The target was a cyclin-like domain-containing protein.

Target sequence: MKFKEELIVRRKGCDFIEKMSKALDLPKLAQISADYYFHRFYMRQSLVRYDKYLVSAACVLLASKVEESPKKIGYIAKEYISVRKSVEKDSVFAIQKHDQQKVAGRIISMEGVLLHTMAYDLTITHPYKFINEKVDRVVRLQRLSDEETKRQSGKIKQVAWSFLNDSAYTLACLRLDSNELAAGAVYLAGLYENYVPEDLCAEEAKAGHRTTTISIMK

Starting minibinder sequence: SEEYLRRLFRAVVDDIEEFMREKLRDVSPDDPDVRRARRLLDKTRRYAERGDYEAAFMYFVQFVRSLKAVGLEKEVRFYLFYLGVALNELLRAQ

Computed backbone of the complex, before any changes:
Amino acid sequence: MKFKEELIVRRKGCDFIEKMSKALDLPKLAQISADYYFHRFYMRQSLVRYDKYLVSAACVLLASKVEESPKKIGYIAKEYISVRKSVEKDSVFAIQKHDQQKVAGRIISMEGVLLHTMAYDLTITHPYKFINEKVDRVVRLQRLSDEETKRQSGKIKQVAWSFLNDSAYTLACLRLDSNELAAGAVYLAGLYENYVPEDLCAEEAKAGHRTTTISIMK
Amino acid sequence: SEEYLRRLFRAVVDDIEEFMREKLRDVSPDDPDVRRARRLLDKTRRYAERGDYEAAFMYFVQFVRSLKAVGLEKEVRFYLFYLGVALNELLRAQ
């Protein structure tokens, strides 16, 4: 599969998970866990063999239980049908009548495939808990000690949280552990808030980028 | 690998250009915020094609920030992680 097609499939899957999570009023962490399960599934399974929207619904079902925000399967099936019709308006799926109980059965069966594919390892260490530590370390290394620095530190933390949410749309959770993922988010937040000038001009970026890149991975 | 990273930059830029064409179809091409965003994305592409992936990534960061002015920043921010992870892997291999 072309790089472009994989990016599109993974983005569409995560967009679908977000839409379902909002329709089901799931907490953000449950949505993020569903994204992680989606990416783990397609690390080991063909993007063509399994329907991305059915897999997404199974990821939502599983994540809702793991994150202690369970929803009745009937509601999940109902919202799956509704959301899928909206994202595939011109498809055969959008035209067909759907038996909610048969759809629920398909989602449950897909959850079984999902669980088997992941070898029943549902463990997620969410990276958000590492943000404060990483920002505090960066602030101390820069020797910023005034009130403006404290205000900037709070903004960097907020932006890093947003970047961690963004990372769930990507393969980052398969390539980086939670600690590294938080470091990457803080690094990007620093770039965003500090205008890139001192840390990342072209010549300085070669030396500083390599050092910061190593920190992201550790 | 370098070939993977070049392909990834190209794929990301192509996808974003298509996305912007659709989302901004009713906005004047002479809009200064749109022009700035397009210039930054074009620089991203050109530096990546030259093999200067660090410079390409820096212009990509500026590009993503520029999309705030047209309301599309959140839609593309996740590409920062796709490109950032791939760039980091290349630099570690060197």

All structures were predicted, and every verdict on binding was computed from them rather than measured.

## Mutant 1: Val61→Trp

Val61→Trp, in the binder's third helix, ranked worse than the starting design, which remained the baseline. Tryptophan lay against target Leu191 and Tyr192 just as valine had, while binder Glu54 lost its packing with target Lys206. The bulky ring probably disturbed the surrounding fit without finding new partners.

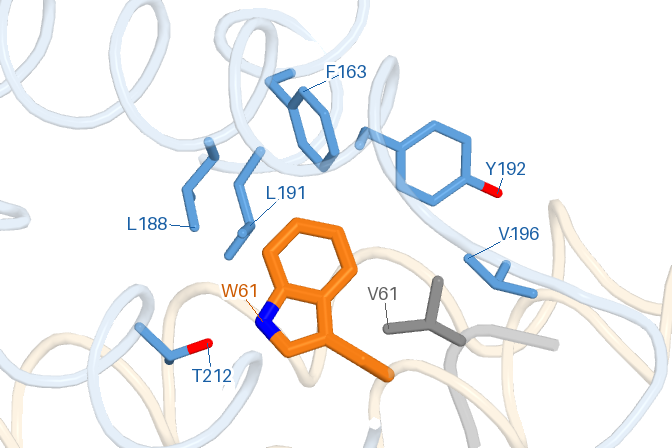
Val61→Trp is shown with the old side chain in gray, the new in orange, and target residues including Leu191 and Tyr192 in blue. Only one of the repeated predictions is pictured each time, with dashes for its possible hydrogen bonds; the text counts only contacts that most of the models share.

## Mutant 2: Glu54→Asn

Glu54→Asn scored level with the baseline and was not kept. Glutamate, in helix 3, had rested against target Lys206, whereas the shorter, neutral asparagine only grazed target Ala205. The lysine contact therefore seemed dispensable.

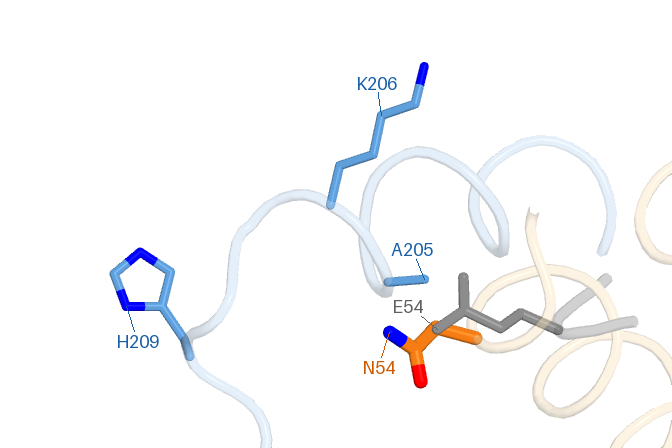
Glu54→Asn is shown with target Ala205, Lys206 and His209.

## Mutant 3: Glu54→Ser + Val64→Ile

Glu54→Ser + Val64→Ile, both in helix 3, left the ranking essentially unchanged. Serine gave up target Lys206, while the larger isoleucine turned a glancing contact with target Tyr192 into close packing. The effects may have been small or may have cancelled, and neither mutation was retained.

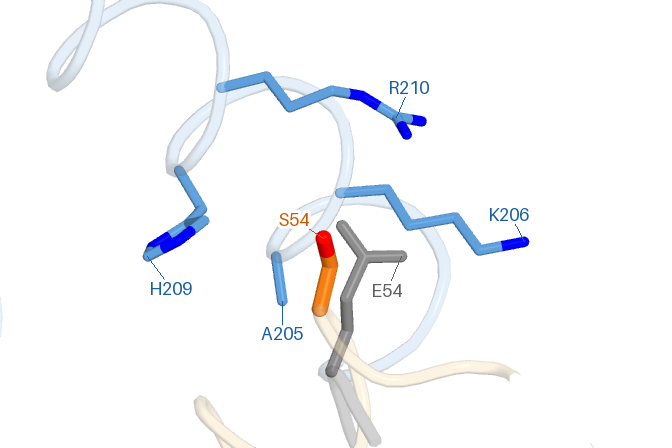
Glu54→Ser is shown with target Ala205, Lys206, His209 and Arg210.

## Mutant 4: Leu87→Met + Gln94→Glu

Leu87→Met + Gln94→Glu roughly matched the baseline and was set aside. Neither original residue had held a consistent contact. Methionine, in helix 4, merely brushed target His209, and the terminal glutamate found no partner.

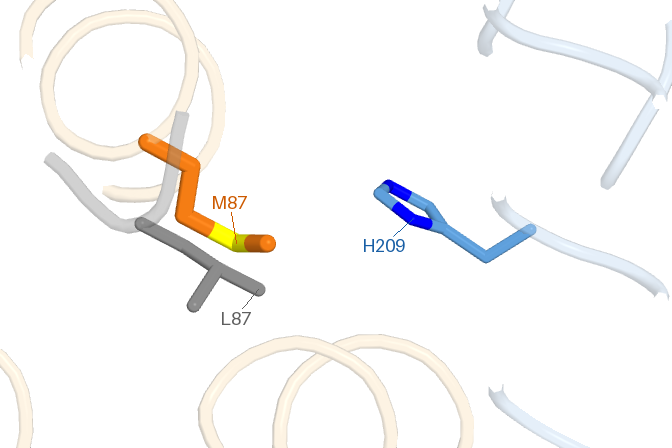
Leu87→Met is shown beside target His209.

## Mutant 5: Asn88→Tyr + Arg92→Tyr

Asn88→Tyr + Arg92→Tyr ranked alongside the baseline and was not adopted. Both original residues, late in helix 4, had only skimmed target Met217. The new Tyr88 nestled against target Leu176 and Met217 and hydrogen-bonded to target Glu180, while binder Tyr92 just reached target Ile214. Why the added contacts brought no benefit was unclear.

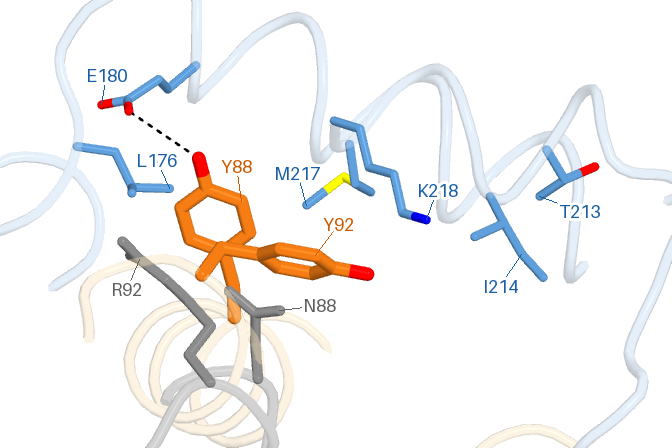
Asn88→Tyr + Arg92→Tyr is shown with target Leu176, Glu180, Ile214 and Met217.

## Mutant 6: Phe81→Met

Phe81→Met outperformed the starting design in silico and became the baseline. From the middle of helix 4, methionine kept the ring's contacts with target Phe163, Ser167 and Leu188 but released Thr170. Elsewhere, binder Ala11 met target Phe3, and binder Gln62 hydrogen-bonded to the target backbone at Val196 and Glu198. A flexible side chain plausibly fitted this largely nonpolar site better than a rigid ring, letting the other helices settle.

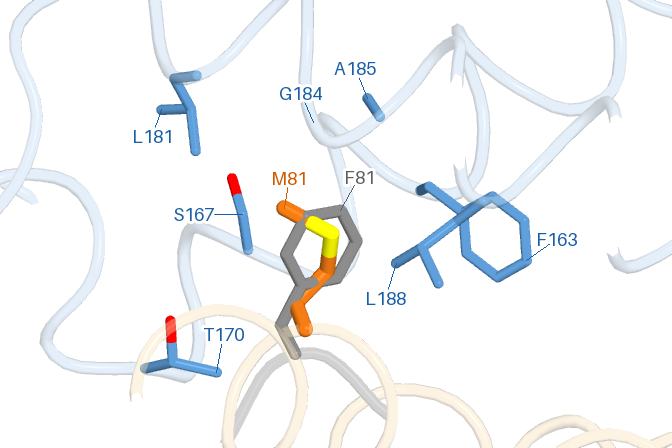
Phe81→Met is shown with target Phe163, Ser167, Thr170 and Leu188.

## Mutant 7: Lys68→Phe

Lys68→Phe scored below the new baseline and was discarded. In helix 3, phenylalanine pressed against target Tyr192, which lysine had scarcely reached. However, binder Val61 lost that same tyrosine, and binder Gln62 lost its bond to target Val196. The ring may have crowded an already occupied patch.

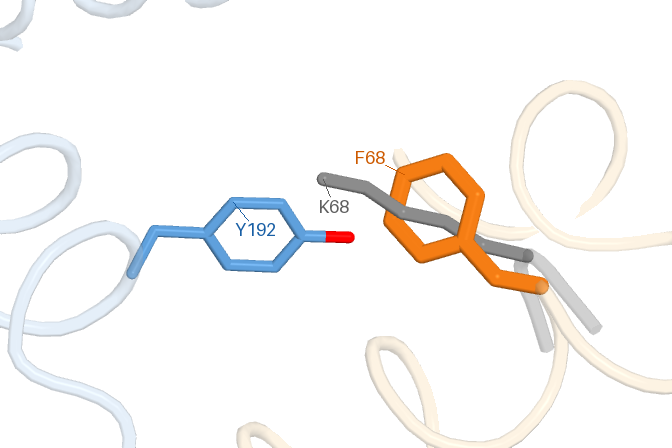
Lys68→Phe is shown beside target Tyr192.

## Mutant 8: Glu73→Val

With Glu73→Val, the binder underperformed in silico, so the baseline stood. Glutamate, early in helix 4, had hydrogen-bonded to target Tyr192. Valine's side chain could form no such bond and made only faint contact. Losing this polar interaction probably outweighed new contacts between binder Tyr4 and target Arg175.

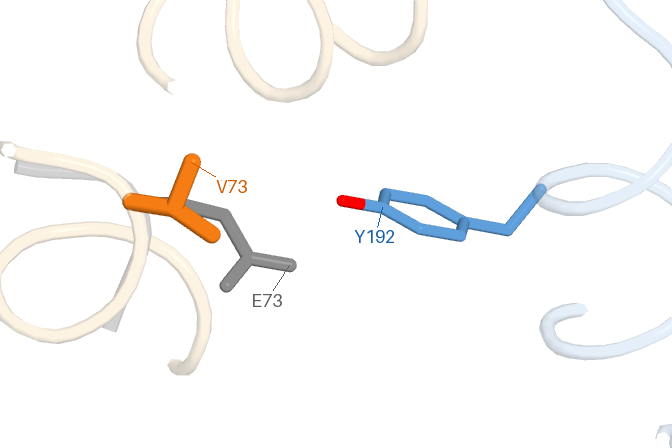
Glu73→Val is shown beside target Tyr192.

## Mutant 9: Arg77→Lys

Arg77→Lys scored about the same as the baseline, and arginine stayed. Lysine preserved this helix 4 position's packing with target Phe163 and salt bridge to target Asp166, adding a hydrogen bond to target Ser162. Either long, positive side chain apparently suited the paired aromatic and acidic partners.

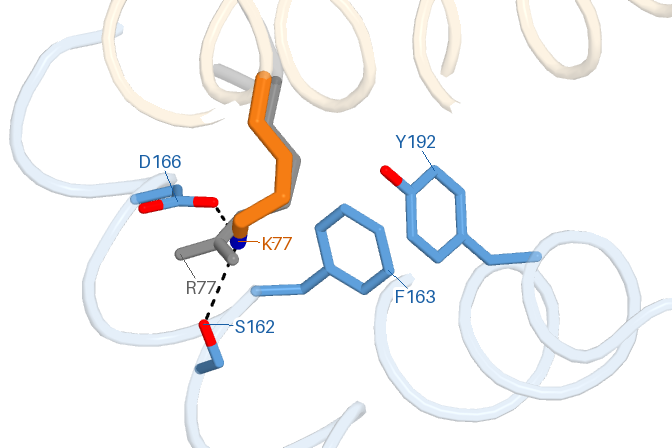
Arg77→Lys is shown with target Ser162, Phe163, Asp166 and Tyr192.

## Mutant 10: Glu73→Arg

Glu73→Arg ranked far worse than the baseline and was rejected. Arginine still hydrogen-bonded to target Tyr192, but binder Val64 lost contact with that ring, and binder Arg39 lost a salt bridge to target Glu198. Together with the valine mutant, this suggested that a hydrogen bond alone was insufficient, and that glutamate's negative charge or size also mattered.

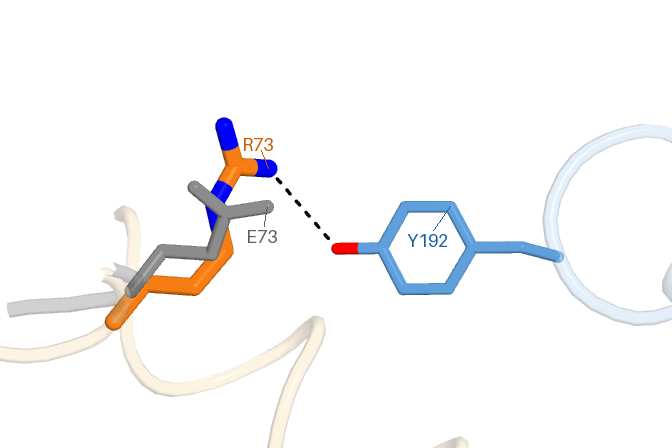
Glu73→Arg is shown beside target Tyr192.

## Mutant 11: Lys43→Glu

Lys43→Glu made no appreciable difference to the ranking and was dropped. The charge reversal in helix 2 removed a hydrogen bond to the backbone of target Glu198 and left the position without a partner. Binder Tyr59 bonded to that residue's backbone instead, perhaps compensating.

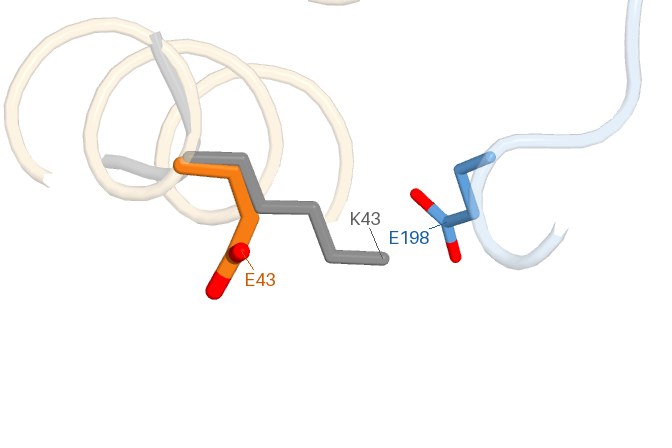
Lys43→Glu is shown with target Glu198.

## Mutant 12: Arg39→Ile

Arg39→Ile scored on a par with the baseline and was not carried forward. Arginine's salt bridge to target Glu198 disappeared, as did that of binder Arg36, and isoleucine made no lasting contact. These helix 2 charge pairs apparently contributed little, as is common for salt bridges exposed to water.

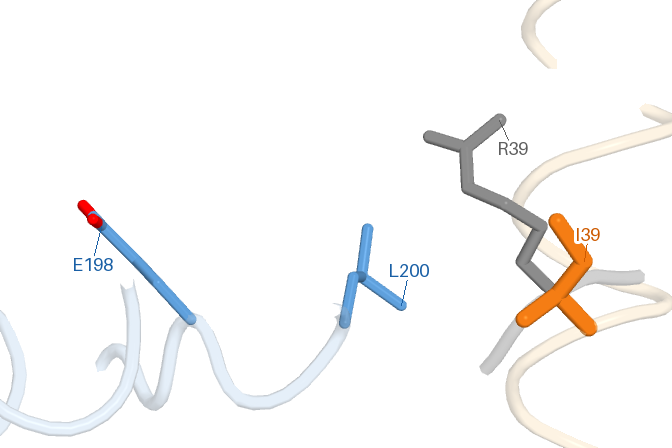
Arg39→Ile is shown with target Glu198 and Leu200.

## Mutant 13: Val64→Pro + Leu87→Arg

Val64→Pro + Leu87→Arg underperformed the baseline in silico, and both were discarded. Proline kept valine's packing against target Tyr192, and arginine gave the previously unengaged position 87 a hydrogen bond to target Thr213. Meanwhile, binder Glu54 lost a salt bridge to target Arg210. Proline may have strained helix 3, or the added charge may have been unfavorable, but the pairing left the cause unresolved.

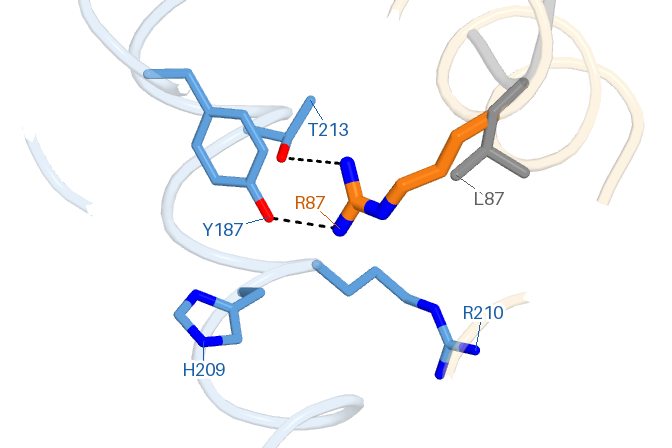
Leu87→Arg is shown with target Tyr187, His209, Arg210 and Thr213.

## Mutant 14: Phe78→His

Phe78→His scored above the baseline and was carried forward with Met81. Phenylalanine, in helix 4, had lain against target Arg11 and Asp166. Histidine left the arginine, kept the aspartate and gained target Tyr169 and Thr170, while binder Tyr4 and Arg7 engaged target Arg175 and Phe3, respectively. A smaller, polar ring probably suited these acidic and hydroxyl-bearing neighbors better.

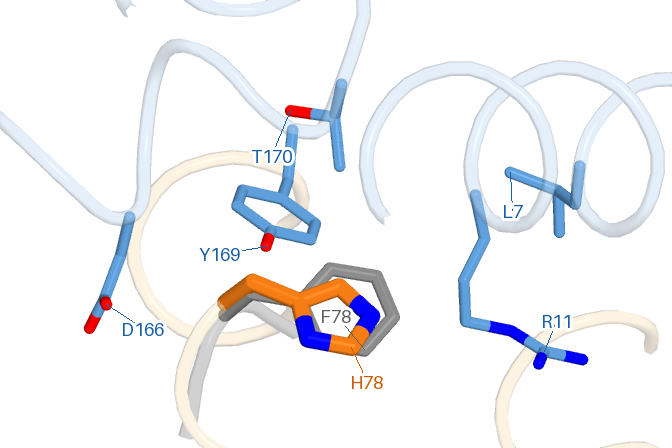
Phe78→His is shown with target Arg11, Asp166, Tyr169 and Thr170.

## Mutant 15: Ala55→Pro

Ala55→Pro ranked about even with the updated baseline and was not kept. Unlike alanine, proline lay against target Ala205, but binder Met58 lost that contact in exchange. Its place near the start of helix 3, where proline is usually tolerated, may have spared it a penalty.

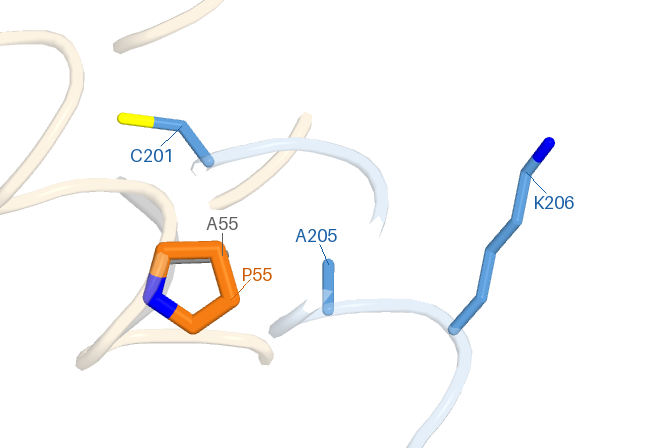
Ala55→Pro is shown with target Cys201, Ala205 and Lys206.

## Mutant 16: Gln62→Gly + Gly84→Leu

Gln62→Gly + Gly84→Leu ranked better than the baseline, and both were retained. In helix 3, glycine surrendered glutamine's packing with target Glu198 and only grazed target Tyr195, which binder Val61 now engaged. In helix 4, leucine reached target Gly184 and Tyr187 from a position that had lacked a partner. Leucine may have filled a gap while glycine made room, but neither mutation was tested alone.

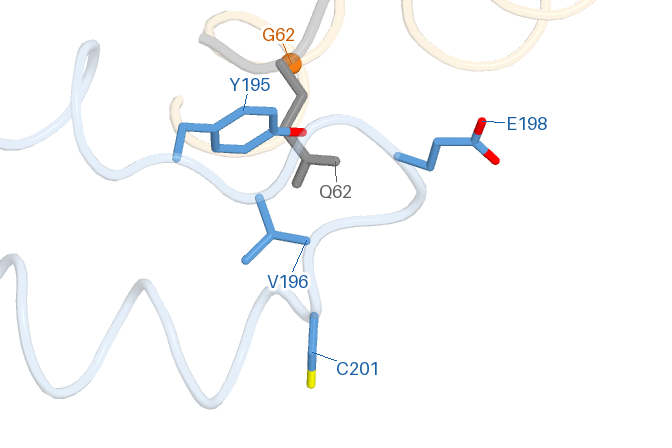
Gln62→Gly is shown with target Tyr195, Val196, Glu198 and Cys201.

## The resulting design

The best design carried Gln62→Gly + Phe78→His + Phe81→Met + Gly84→Leu. It ranked far better than the start, and its interface was predicted with confidence.

Final sequence: SEEYLRRLFRAVVDDIEEFMREKLRDVSPDDPDVRRARRLLDKTRRYAERGDYEAAFMYFVGFVRSLKAVGLEKEVRHYLMYLLVALNELLRAQ

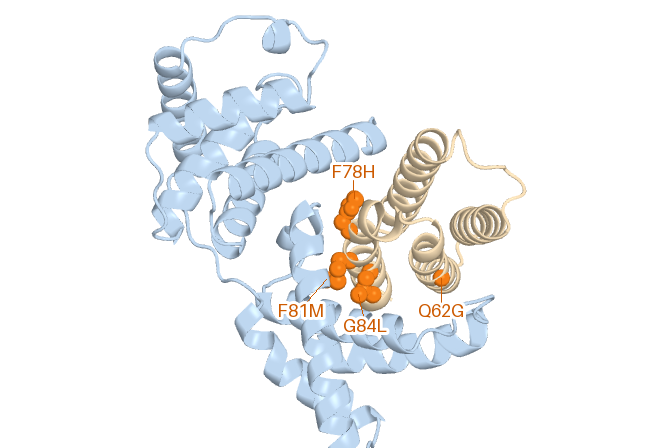
The final complex is shown with the target in pale blue, the binder in pale orange and the mutated side chains as orange spheres.

The predictions favored an interface centered on binder helix 4. They preferred flexible, nonpolar Met81 against target Phe163 and Leu188, and polar His78 beside target Asp166 and Tyr169, over phenylalanine at either position. Glutamate was favored at binder position 73, facing target Tyr192, while arginine or lysine at 77 paired comparably with target Asp166. Binder Leu84 and Gly62 were favored as a pair.

Around this core, compact nonpolar residues at binder positions 61 and 64 covered target Tyr192. Binder Tyr82, Val85 and Glu89 met target Arg175, and helix 1 lay along the target's N-terminus, although these binder positions were never varied.

The predictions disfavored large aromatic rings at binder positions 61 and 68, valine and especially arginine at 73, and proline at 64 combined with arginine at 87. Mutations in helix 2, early in helix 3 and at positions 88 and 92 changed little, so extra contacts alone did not ensure better predicted binding.